User: The target is a DUF4248 domain-containing protein from Bacteroides.

Target sequence: MKQTDYEWMLFGCHPVSDVAMAYCSCEHATSSTRAFRKLVKLYPRLYEALCRYGYTERTTTLVPLQIAAIIREWGMPGEAFLEGQKRFKEEKY

Starting nanobody, numbered sequentially along the chain: QVQLQESGGGLVQAGGSLRLSCAASGNTENLILMGWYRQAPGKEREFVAAINDTGRAYYADSVKGRFTISRDNAKNTVYLQMNSLKPEDTAVYYCASSKNPYWGQGTQVTVSS

All structures and outcomes here come from comparing computed predictions, not from measurements.

What does the binder edit S98G do?

Model: It ranks far worse. S98, in CDR3, rests against target P64 and L65, and with glycine there is no reliable predicted complex. Losing the side chain may remove that packing or loosen the loop.

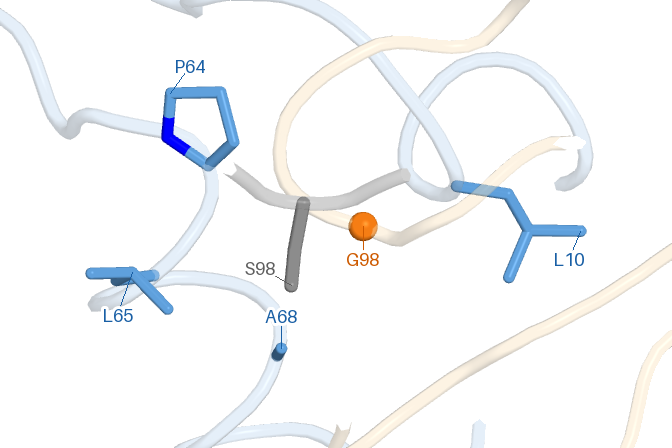
S98G near target P64 and L65, with the old side chain in gray, the new residue in orange and target residues in blue. In every panel, a dashed line is a polar contact in that particular model; only those that persist from model to model count as bonds in the text.

User: What about G35D+D53N?

Model: This variant also ranks far worse and cannot be placed on the target with confidence. G35 in CDR1 grazes target F11, while D53 in CDR2 lies against target R72 and forms a salt bridge with it. Putting a charge beside an aromatic ring and neutralizing the bridge could each hurt, but their effects are not separated.

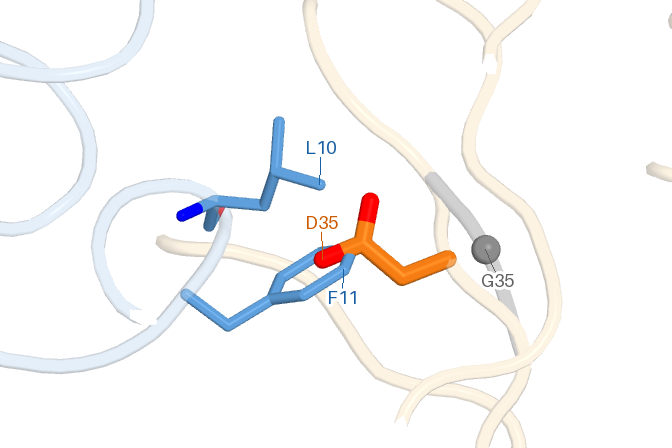
G35D beside target L10 and F11, with the variant laid onto the earlier design's pose.

User: And S98M?

Model: Methionine ranks far worse, and the fit against target P64 and L65 gives way to an uncertain pose. Since both removing and enlarging this side chain fail, the site probably suits a small one.

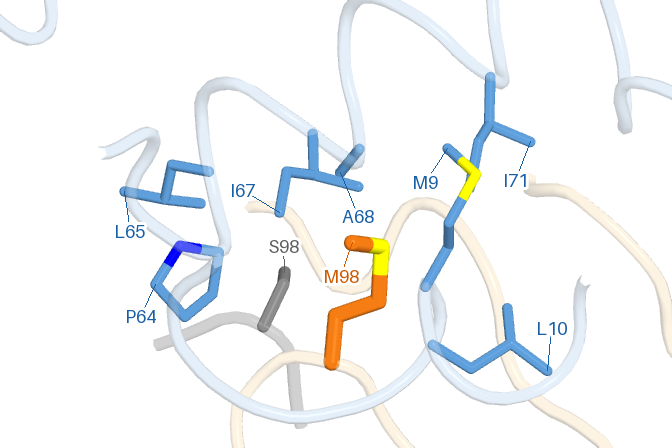
S98M among target residues including L10, P64, L65 and A68.

User: How does R56K+Y58L fare?

Model: It ranks far worse, with no dependable pose. In the working design, these CDR2 residues supply a salt bridge from R56 to target E79 and packing from Y58 against target Q3, I71 and M76. Lysine keeps the charge with less reach, and leucine lacks the broad ring, so either could contribute.

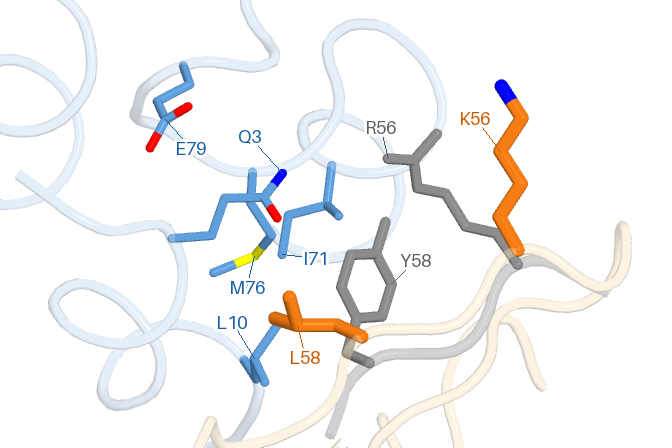
R56K+Y58L with target Q3, I71, M76 and E79.

User: What about N52E+R56K?

Model: The ranking is about level, so the working design stays. Binder N52 skims target R72, and E52 only brushes I71 and R72. K56 loses the bridge to target E79 and just reaches G75, while binder L33 gains contact with target A68. Lysine being tolerated here suggests Y58L drives the previous drop, unless N52E compensates.

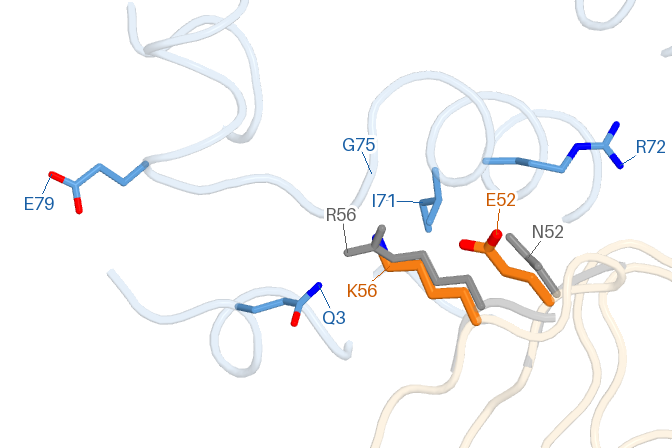
N52E+R56K with target I71, R72, G75 and E79.

User: What happens with S97R?

Model: It ranks far worse. S97 in CDR3 makes only glancing contact with target F11, and the arginine variant has no trustworthy placement. A long, charged side chain may be hard to fit beside that nonpolar ring.

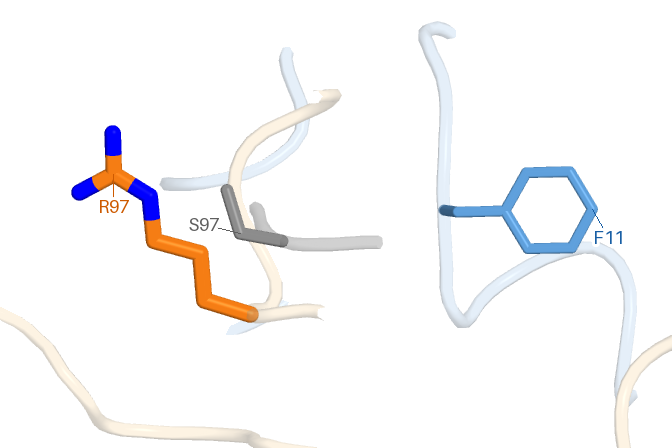
S97R beside target F11.

User: And I32A+G35D?

Model: This pair ranks far worse too, leaving the complex unresolved. I32 in CDR1 nestles against target L65, A68, A69 and R72, a surface alanine is probably too short to cover. However, both variants containing G35D fare badly, so I32A cannot be blamed alone.

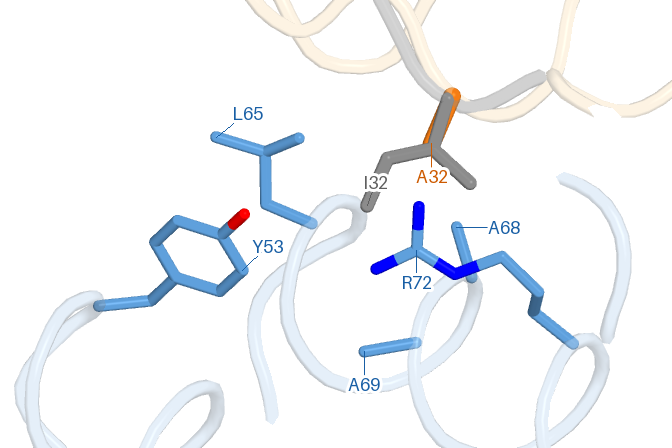
I32A with target L65, A68, A69 and R72, the variant laid onto the earlier design's pose.

User: How about T54D+K99D?

Model: It ranks about the same and is not kept. Binder position 54 loses its faint contact with target R72, and position 99 goes from packing against target L65 to grazing it. Elsewhere, binder N30 picks up target L65 and binder S98 loses its packing with target P64. Neither replaced side chain appears essential.

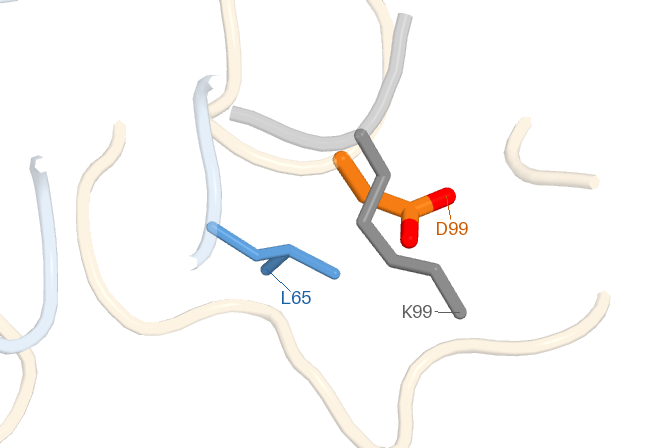
K99D beside target L65.

User: What does N30D do?

Model: It ranks better and becomes the working design. N30 in CDR1 only brushes target Y53 and L65, whereas D30 lies against Y53 and hydrogen bonds to it. A carboxylate is a good acceptor for a tyrosine hydroxyl, which may explain the gain from a side chain of nearly the same size.

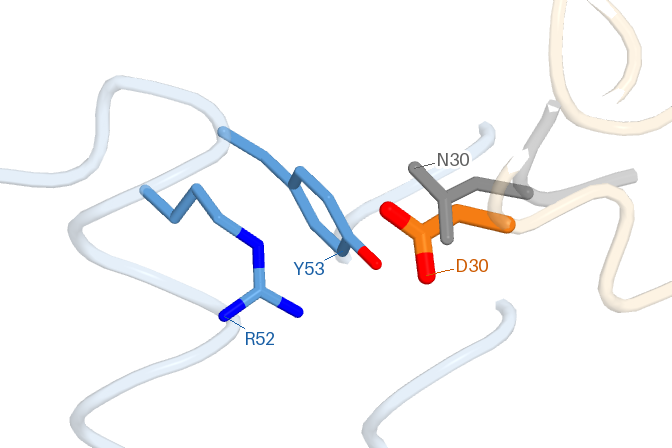
N30D with target R52 and Y53.

User: From there, what about S97N+S98A?

Model: The variant ranks worse. Binder position 97 still just skims target F11. In the working design, S98 touches target L65 and shares a backbone hydrogen bond with it; A98 contacts P64 and L65 but lacks that bond. Binder I32 also loses its packing with L65. The loop may have shifted, through either edit.

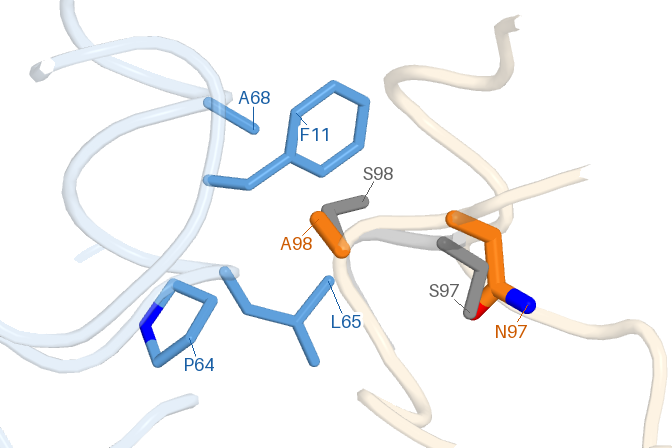
S97N+S98A with target F11, P64, L65 and A68.

User: And D53E?

Model: Glutamate ranks worse. Both acids form the salt bridge with target R72, so the contacts do not explain the drop. Possibly the shorter aspartate holds it in a better geometry.

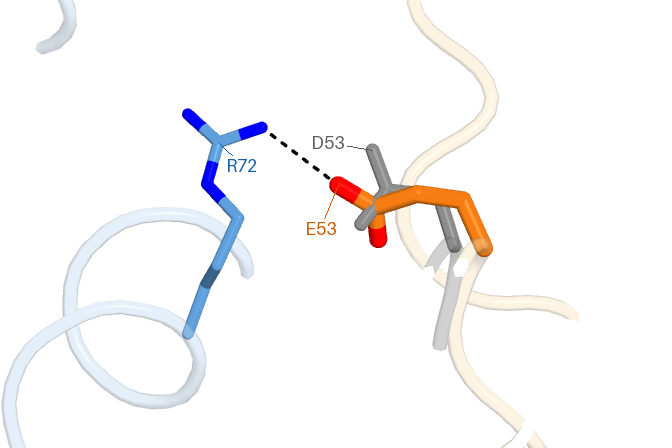
D53E beside target R72.

User: How does L33I do?

Model: It ranks worse as well. L33 in CDR1 sits against target L10 and F11, while I33 keeps F11 and trades L10 for A68. Both side chains are hydrophobic and equal in size, so leucine's shape and its reach to L10 probably matter.

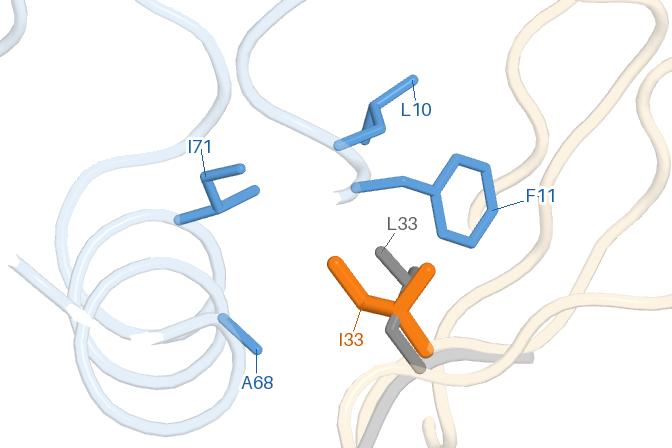
L33I with target L10, F11, A68 and I71.

User: What about D30I+D53N?

Model: That ranks far worse, and no convincing complex is predicted. It replaces both the acid that hydrogen bonds to target Y53 and the acid that pairs with target R72. Losing these polar anchors is a plausible cause, though neither edit is isolated.

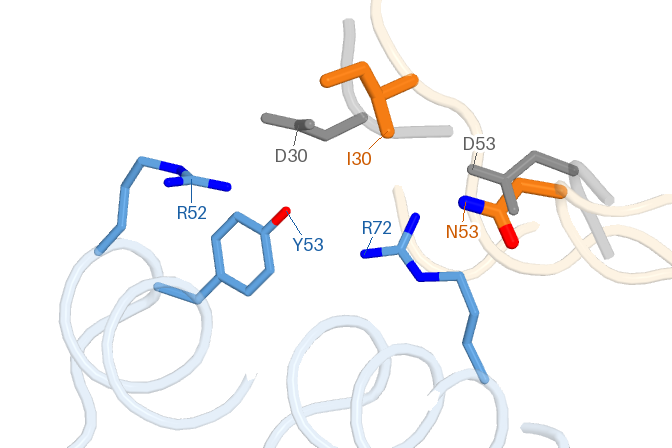
D30I+D53N with target R52, Y53 and R72, the variant laid onto the earlier design's pose.

User: And Y59P?

Model: The ranking hardly moves, and the working design keeps tyrosine. Y59 in CDR2 lightly touches target T4 and E7, and proline grazes only E7. Neighbouring binder Y58 loses its packing with target Q3 at no evident cost.

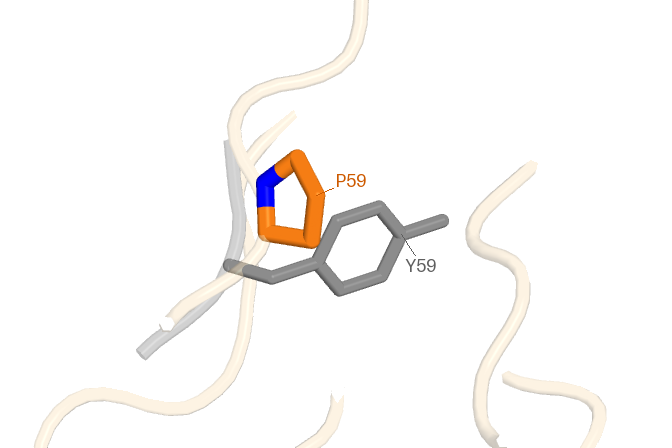
Y59P, with no target residue close enough to be drawn.

User: What does N52L+K99S do?

Model: It ranks better, and both edits join the working design. Where binder N52 only skims target R72, L52 settles against I71 and R72. K99 has no stable target contact at this stage, and S99 just reaches target L65. Binder D30 also gains target L65, while binder Y58 gains target E79 and loses L10. Leucine plausibly suits the isoleucine and the arginine's nonpolar stem, but the credit belongs to the pair.

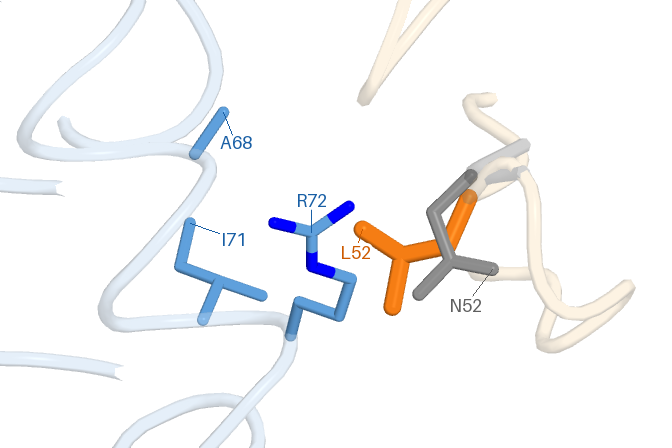
N52L with target A68, I71 and R72.

User: How about Y59P+N100S?

Model: This variant ranks better, so both edits are kept. Binder position 59 shifts from faint contacts with target T4 and E7 to equally faint ones with Q3 and E7. Position 100 in CDR3 has no consistent target contact before or after, so the contacts do not account for the gain. Y59P alone is neutral in the earlier working design, which leaves N100S, the combination or the changed background as possible causes.

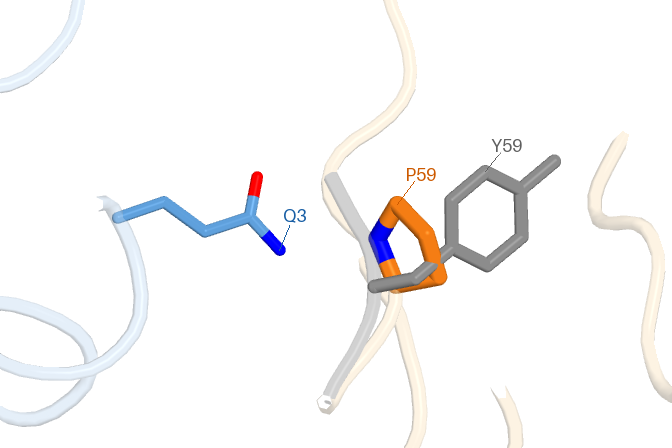
Y59P near target Q3.

User: Which design is best overall?

Model: The one carrying N30D+N52L+Y59P+K99S+N100S. It ranks far better than the start, and its interface is predicted with confidence.

Final sequence: QVQLQESGGGLVQAGGSLRLSCAASGNTEDLILMGWYRQAPGKEREFVAAILDTGRAYPADSVKGRFTISRDNAKNTVYLQMNSLKPEDTAVYYCASSSSPYWGQGTQVTVSS

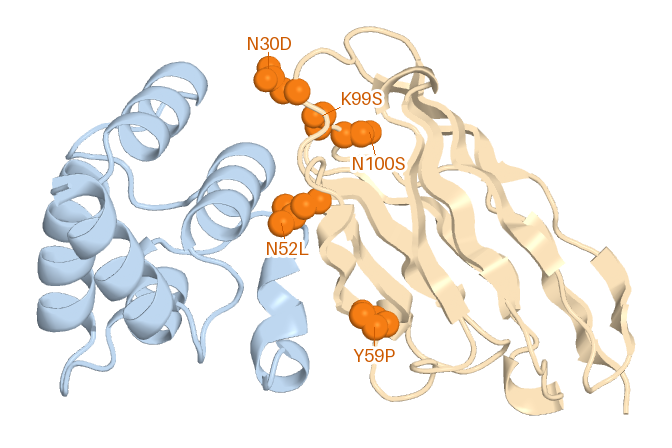
The whole final complex, with the target in pale blue, the binder in pale orange and side chains that differ from the start as orange spheres.

User: What does this target want from a binder?

Model: The predictions favor nonpolar coverage of two areas. Around target L10 and F11, the binder supplies L33, Y37, F47, A50 and A96, with leucine preferred to isoleucine at 33. Along the target helix from P64 to R72, it supplies hydrophobic I32 and L52, a small serine at 98, and aromatic Y58, which also reaches target Q3 and M76.

They also favor short acids: binder D30 hydrogen bonding to target Y53, and binder D53 paired with target R72. The bridge from binder R56 to target E79 seems more dispensable, and binder positions 54, 59, 99 and 100 tolerate the changes tried.

The predictions argue against glycine or bulk at binder position 98, arginine at 97 and a longer acid at 53. On the less certain evidence of paired edits, they also disfavor an acid at 35 beside target F11, shrinking binder I32 or Y58, and removing the charge of binder D30 or D53.